An aspartate lodged between an arginine and an alanine in a short helix was the most distinctive residue of this site, and both antibody chains reached toward it. The target was the UPF0434 protein IP84_16535 from Pseudomonadota.

Target sequence: MTYFWSASVDPKLLDVLVCPVTKGKLVLDRDAAELISVQAKLAFPIRDGIPCMLVSEARSLDAHAPGPTDTPKE

Starting antibody Fv: VH: EVQLVESGGGLVQPDGSLRLSCAVSGYTFNDKSSVNWIRQTPGKGLEWVASVRYNGKTYYNPSVKGRITISRDGSKNTFYLQMNSLRAEDTAVYYCAKLRPFFFDSNRAVWGQGTLVTVSS VL: DIQLTQSPSSLSASVGDRVTITCRASKSLSYFVSDLLNWYQQKPGRAPKLLIYAADFLNSGVPSRFSGSGSGTHFTLTISSLQPEDFATYYCQQSYDYPYTFGQGTKVEIK

Modelled complex:
Amino acid sequence: MTYFWSASVDPKLLDVLVCPVTKGKLVLDRDAAELISVQAKLAFPIRDGIPCMLVSEARSLDAHAPGPTDTPKE
Amino acid sequence: EVQLVESGGGLVQPDGSLRLSCAVSGYTFNDKSSVNWIRQTPGKGLEWVASVRYNGKTYYNPSVKGRITISRDGSKNTFYLQMNSLRAEDTAVYYCAKLRPFFFDSNRAVWGQGTLVTVSS
Amino acid sequence: DIQLTQSPSSLSASVGDRVTITCRASKSLSYFVSDLLNWYQQKPGRAPKLLIYAADFLNSGVPSRFSGSGSGTHFTLTISSLQPEDFATYYCQQSYDYPYTFGQGTKVEIK
Repeated sequence: MTYFWSASVDPKLLDVLVCPVTKGKLVLDRDAAELISVQAKLAFPIRDGIPCMLVSEARSLDAHAPGPTDTPKE
Repeated sequence: EVQLVESGGGLVQPDGSLRLSCAVSGYTFNDKSSVNWIRQTPGKGLEWVASVRYNGKTYYNPSVKGRITISRDGSKNTFYLQMNSLRAEDTAVYYCAKLRPFFFDSNRAVWGQGTLVTVSS
Repeated sequence: DIQLTQSPSSLSASVGDRVTITCRASKSLSYFVSDLLNWYQQKPGRAPKLLIYAADFLNSGVPSRFSGSGSGTHFTLTISSLQPEDFATYYCQQSYDYPYTFGQGTKVEIK
């Protein structure tokens, strides 16, 4: 388990964060507060400025977004 | 497939009001994406106007703050842009769009076809 | 507000040419693990289409002749071998801070 101390995380330290599954580069989704592993199809949450890099807490992007829809028929 | 369709554009007098609509299909807002309004003029190019995030928070370009409100309906499939105190510089094609990719979806950064707003002088 | 300045404002090129467009930001766009700079293509009468996100990630369905590079304040879109369908206007766009802003555009025309 890895976590970062203090109220904020040093942005330069975050430049070395990689996907724990693929070791690949992550993409920040600032609106969703997530770090995206495109290759692993996982979105890791960022909570209070702290990335949670646990696969068990990641949202699967393979859940075939856009997700369940109740959109009426046309 | 995600589709966005704008409507509500037209001719309006200065200091008038207009409400634009963005109908979203093939997508529910419980996905963690944002809906954005972007406008375009030949002289100013592309200008971001407002956003509403999946959690309901709204953000506005300072150039329009106080005159423009973004909102969504209770079904969460339609988004609105209420524009008040309109000025000539508000004349533009208005797009609703998802600017962030839906990773692993062929409709990742979806834009509507746009709706023209003309503010007569 | 973060100003994005594209260079050149327009260019003329032939099919097969290598085209390079630059985007300079008034402030670093590096945040966390990403450079928050996107590239769009727009053809007349059409909405913009996303080509590159996060500086160098190619959007799905975009031909591999398009590539992005750069970081911080300096970014480049490259078309390695220009095709007839690539004559369009190209915009950079930052999502680092509100208000989101676009570059003024670069028009690529047939020579």

Numbering runs sequentially along each chain. Binder residues are marked VH or VL, and that aspartate is target D31. All structures and binding changes here were computer predictions, with nothing measured at the bench.

Each variant was built on the reference, the best design up to that point, and its changes were carried forward only if predicted affinity increased.

## Variant 1

VH F29->I, VL Y31->E and VL S34->T together decreased predicted affinity. In CDR-L1, VL Y31 had rested against target L28 and R30, and VL S34 had hydrogen-bonded to the L28 backbone. VH F29 had no stable contact. The variant could not be placed reliably, leaving the cause open.

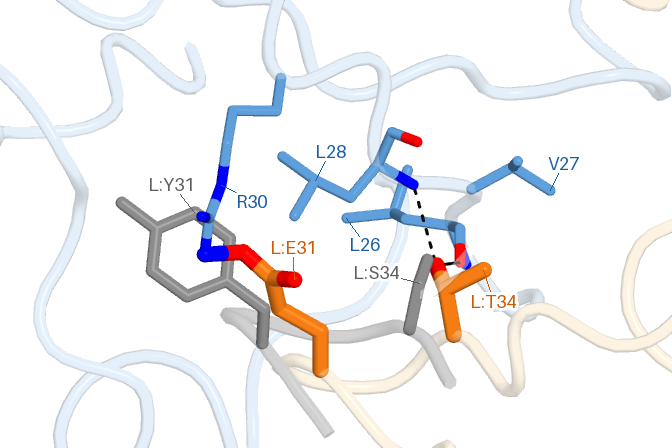
VL Y31->E and S34->T near target L28 and R30, with old side chains gray, new ones orange and target residues blue. Each close-up shows one of several predicted models, with close polar atoms joined by dashes; only those that persist from model to model count as bonds in the text.

## Variant 2

VH R53->S left predicted affinity about unchanged. The CDR-H2 arginine had formed a salt bridge with target D31, whereas the short serine made no lasting contact. The binder shifted, and VL Y100 also lost its hydrogen bond to D31. Even so, the salt bridge appeared dispensable.

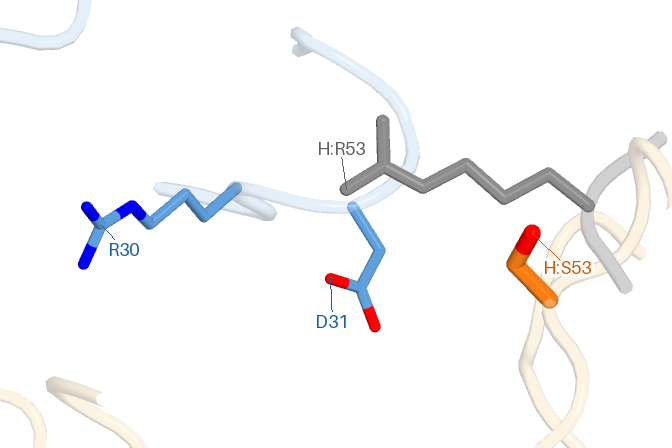
VH R53->S beside target R30 and D31.

## Variant 3

With VL F32->Y, D56->L and Y100->N, predicted affinity decreased sharply. VL F32 had nestled among target L14, L28, L35 and I46, VL D56 had paired with target K25, and VL Y100 had hydrogen-bonded to target D31. No dependable pose emerged. Leucine cannot form a salt bridge and asparagine has less reach than tyrosine, so either loss may have contributed.

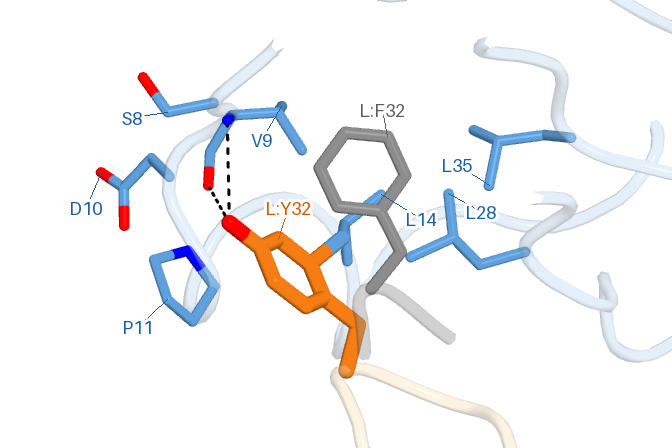
VL F32->Y near target L14, L28 and L35.

## Variant 4

VH D105->S with VL Y96->N made little difference to predicted affinity. In a shifted pose, the CDR-H3 serine grazed target L61, D62 and A63, where the aspartate had held no stable contact. VL N96 kept the hydrogen bond to target R30, which used the binder's backbone and so needed no particular side chain.

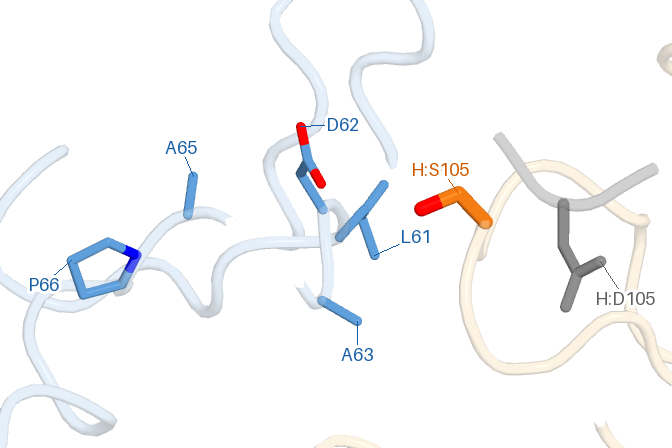
VH D105->S near target L61, D62 and A63.

## Variant 5

Combining VH F103->M, VL S34->M and VL D56->Q brought a large decrease in predicted affinity. The pose was too uncertain to read. VH F103 had only brushed target L61, so likelier causes were the loss of the VL S34 hydroxyl at target L28 or of the VL D56 charge at target K25.

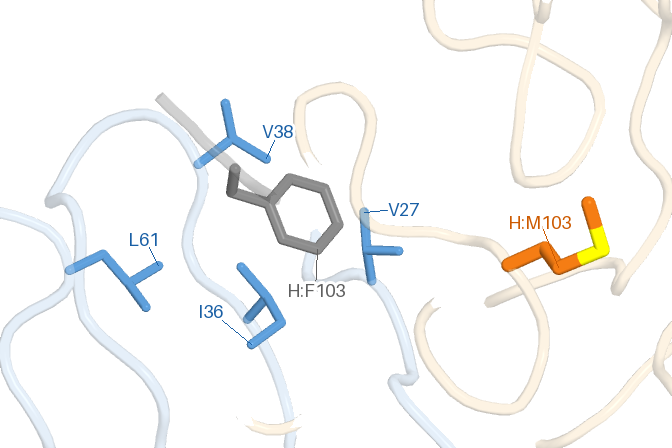
VH F103->M, overlaid on the reference pose, near target V27, I36, V38 and L61.

## Variant 6

VH R53->L, VH F104->S and VL F32->Y increased predicted affinity, and this variant became the reference. VH L53 lay against target D31 without a salt bridge, and VH S104 gave up the phenylalanine's packing on target V38 and L61. VL Y32 kept target L14 but traded its other partners for W5 and P11.

As the binder shifted, VL Y31 gained a hydrogen bond to target R30 and VL Y98 one to target D31, while VH S34 lost its bond to D31. The rearrangement may explain the gain, but no single change could be credited.

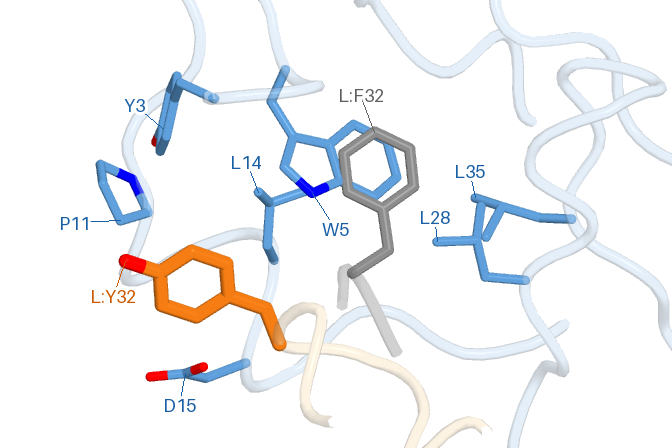
VL F32->Y among target W5, P11 and L14.

## Variant 7

After VH F103->W, VL Y31->D and VL A54->M, predicted affinity decreased steeply. The original residues had contacted target L61, the L28 and R30 pair, and V27, respectively. No reliable pose was found. Methionine may have crowded V27, or aspartate may have been too short to replace the tyrosine's contacts.

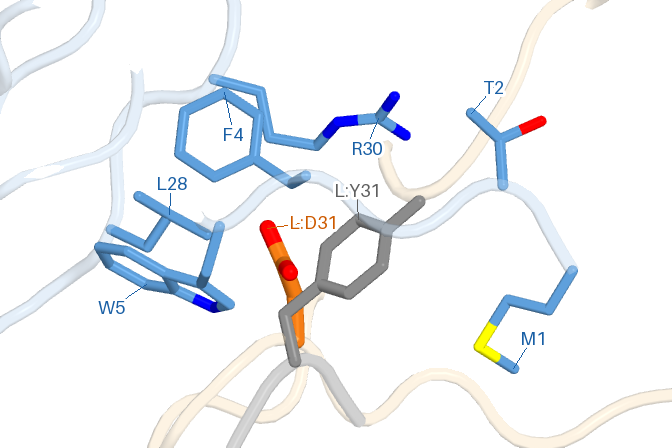
VL Y31->D, overlaid on the reference pose, near target L28 and R30.

## Variant 8

Predicted affinity increased with VH Y54->F and VL Y100->R, and both entered the reference. VH F54 packed on target A32 just as the tyrosine had. In CDR-L3, the arginine replaced a hydrogen bond to target D31 with a salt bridge, a plausible though unisolated source of the gain. Elsewhere, VH R100 gained a salt bridge to target E34 while nearing the like-charged R59, and VH F103 met target I36.

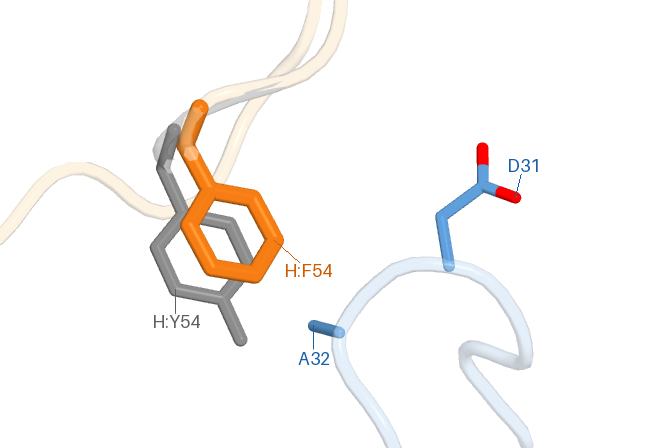
VH Y54->F beside target D31 and A32.

## Variant 9

VH R100->H had no appreciable effect on predicted affinity. The CDR-H3 arginine had bridged target D29 and E34, whereas histidine only skimmed D31. Relief from repulsion by target R59 may have offset the lost salt bridges, as may new CDR-L1 contacts in the shifted pose.

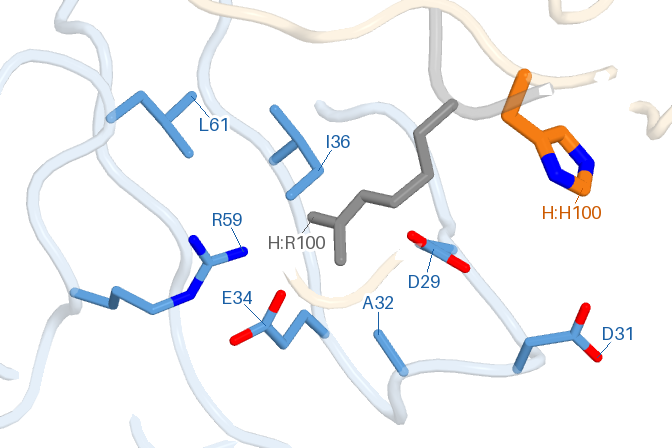
VH R100->H near target D29, D31, E34 and R59.

## Variant 10

The set VH F29->Y, VL S34->G and VL L36->I decreased predicted affinity. VH position 29 still had no steady partner. VL G34 bonded backbone to backbone with target L26, abandoning the serine's hold on L28, and VL I36 touched target V27 where leucine had touched R30. CDR-L1 seemed to have slipped along the strand, and VH R100 lost its salt bridges too.

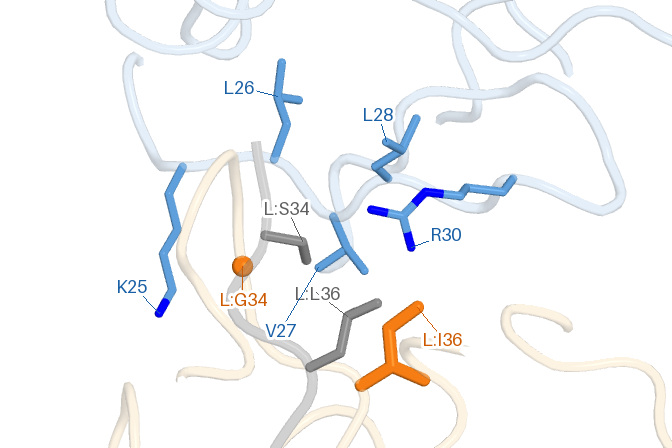
VL S34->G and L36->I along target L26, V27, L28 and R30.

## Variant 11

VL S34->I alone caused a large decrease in predicted affinity. Serine had fitted against target L28 and hydrogen-bonded to its backbone, and with isoleucine no trustworthy pose remained. Every replacement here had accompanied a decrease. The position probably needed both small size and a hydroxyl, since glycine lacks the hydroxyl, threonine adds a branch, and methionine and isoleucine are bulky and nonpolar.

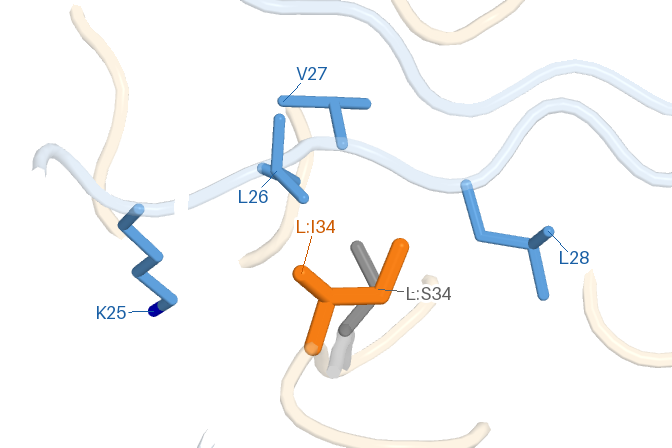
VL S34->I, overlaid on the reference pose, beside target L26, V27 and L28.

## Variant 12

Predicted affinity decreased greatly with VH S104->G and VL Y53->H. Glycine, like serine, only grazed the target around L61. The framework tyrosine had packed on target V38, while the smaller, more polar histidine merely brushed V27. The pose moved, and VH R100 lost target E34. Poorer hydrophobic cover or a floppier CDR-H3 could have been responsible.

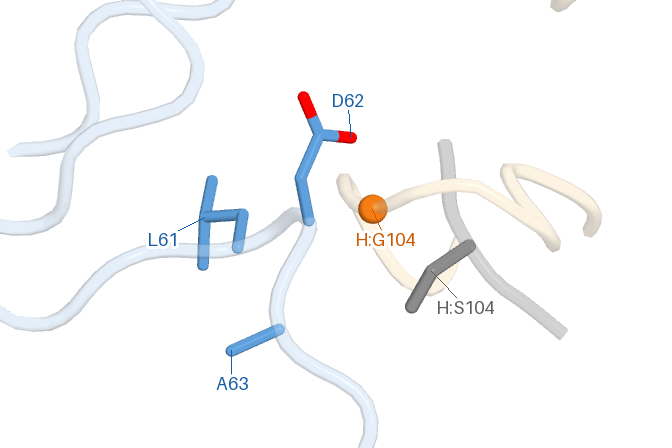
VH S104->G near target L61, D62 and A63.

## Variant 13

On its own, VL Y31->E increased predicted affinity, giving a new reference. Tyrosine had packed on target F4, L28 and R30. Glutamate kept L28 and formed a salt bridge with R30, suggesting that its length served for packing while its tip matched the charge. The pose shifted, and VL Y32 left target W5 for L17, L28 and I46. The same change had appeared in variant 1, where its companions or the earlier background presumably masked any benefit.

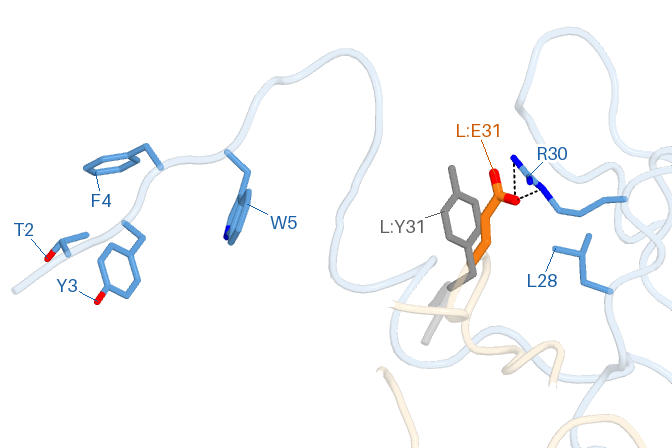
VL Y31->E near target F4, L28 and R30.

## Variant 14

Reverting with VH L53->R held predicted affinity about level. Arginine kept the packing on target D31 and restored the salt bridge, but VH F54 lost target A32 and VL Y53 lost target V27. As in variant 2, charge at this position seemed to offer little net benefit.

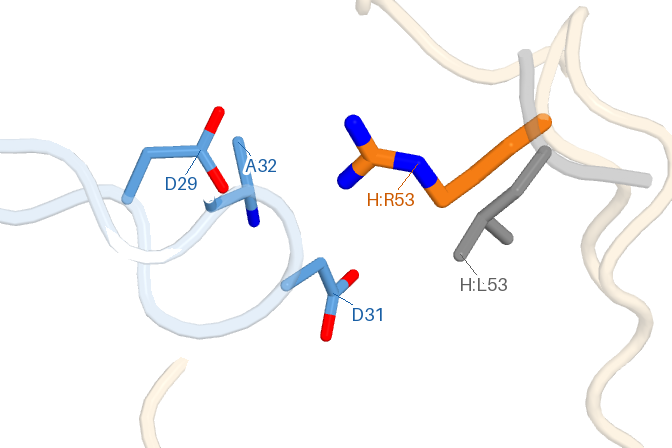
VH L53->R beside target D29, D31 and A32.

## Variant 15

Predicted affinity was essentially the same after VH R100->L. Leucine rested on target D29, giving up the salt bridges to D29 and E34 but also the close approach to target R59. As with histidine, attraction and repulsion may have roughly cancelled.

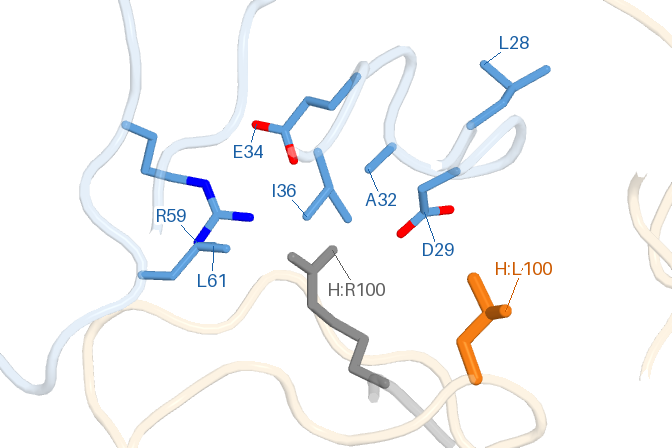
VH R100->L near target D29, E34 and R59.

## Variant 16

VH N30->F, VH F103->W and VL F57->Y produced no clear change in predicted affinity. VH F30 kept the backbone hydrogen bond to target R59. Where VH F103 had lacked a stable contact, tryptophan packed on target V27, I36 and L61 and hydrogen-bonded to D29. VL Y57 stayed on target K25 and V27 and added a bond to the K25 backbone. VL Y53 lost target V38 as the pose shifted, perhaps offsetting these additions.

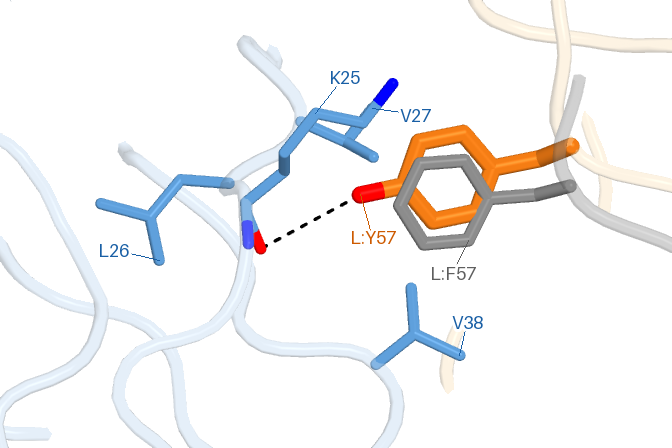
VL F57->Y beside target K25 and V27.

## Variant 17

With VH F103->I and VL Y96->F, predicted affinity stayed much as it was. VL F96 preserved the tyrosine's packing and backbone bond to target R30. Isoleucine gained packing on target I36, V38, K41 and L61, and the contacts did not explain why this brought no benefit.

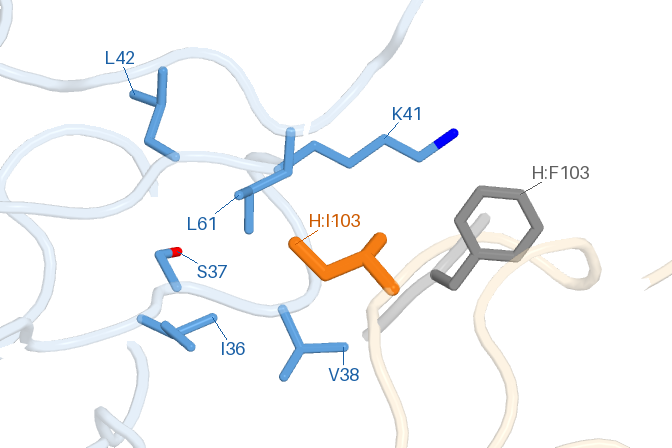
VH F103->I near target I36, V38, K41 and L61, with the reference binder overlaid on the new pose.

## Variant 18

VH D31->T paired with VL Y53->W decreased predicted affinity. In CDR-H1, threonine grazed target R59 much as aspartate had, and also brushed D70. Tryptophan kept the tyrosine's partners, target V27 and V38. These similar contacts left the decrease unexplained, although the larger ring may have prompted the accompanying shift in pose.

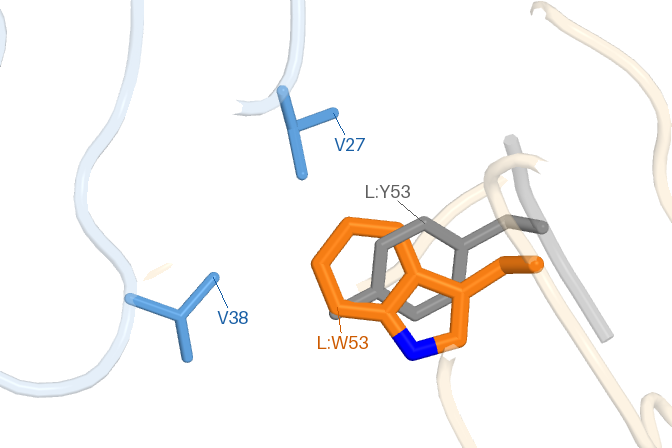
VL Y53->W against target V27 and V38.

## The final design and its site

Variant 13 was the best design overall, with a confidently modelled interface and a large increase in predicted affinity over the start. It carried VH R53->L, Y54->F and F104->S, and VL Y31->E, F32->Y and Y100->R.

Final sequences: VH: EVQLVESGGGLVQPDGSLRLSCAVSGYTFNDKSSVNWIRQTPGKGLEWVASVLFNGKTYYNPSVKGRITISRDGSKNTFYLQMNSLRAEDTAVYYCAKLRPFFSDSNRAVWGQGTLVTVSS VL: DIQLTQSPSSLSASVGDRVTITCRASKSLSEYVSDLLNWYQQKPGRAPKLLIYAADFLNSGVPSRFSGSGSGTHFTLTISSLQPEDFATYYCQQSYDYPRTFGQGTKVEIK

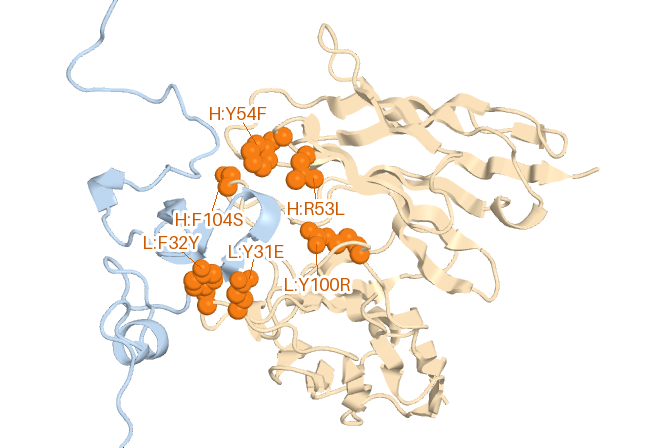
The final complex, with the target pale blue, the binder pale orange and side chains that differ from the start as orange spheres.

The predictions favored an interface anchored by the light chain. They called for serine at VL 34, bonded to the target L28 backbone, and glutamate at VL 31, paired with target R30. Tyrosine at VL 32 lay among target L17, L28, L35, I46 and P51 and bonded to the G49 backbone. With less direct evidence, they favored arginine at VL 100 for target D31, aspartate at VL 56 for target K25, and tyrosine at VL 53 with a small VL A54 beside target V27 and V38.

The heavy chain appeared more tolerant, as neither arginine at VH 53 or 100 nor extra packing from VH 103 gave a clear predicted advantage. The predictions argued most directly against bulk at VL 34 and, from combined changes only, against neutralizing VL D56 or resizing the ring at VL 53.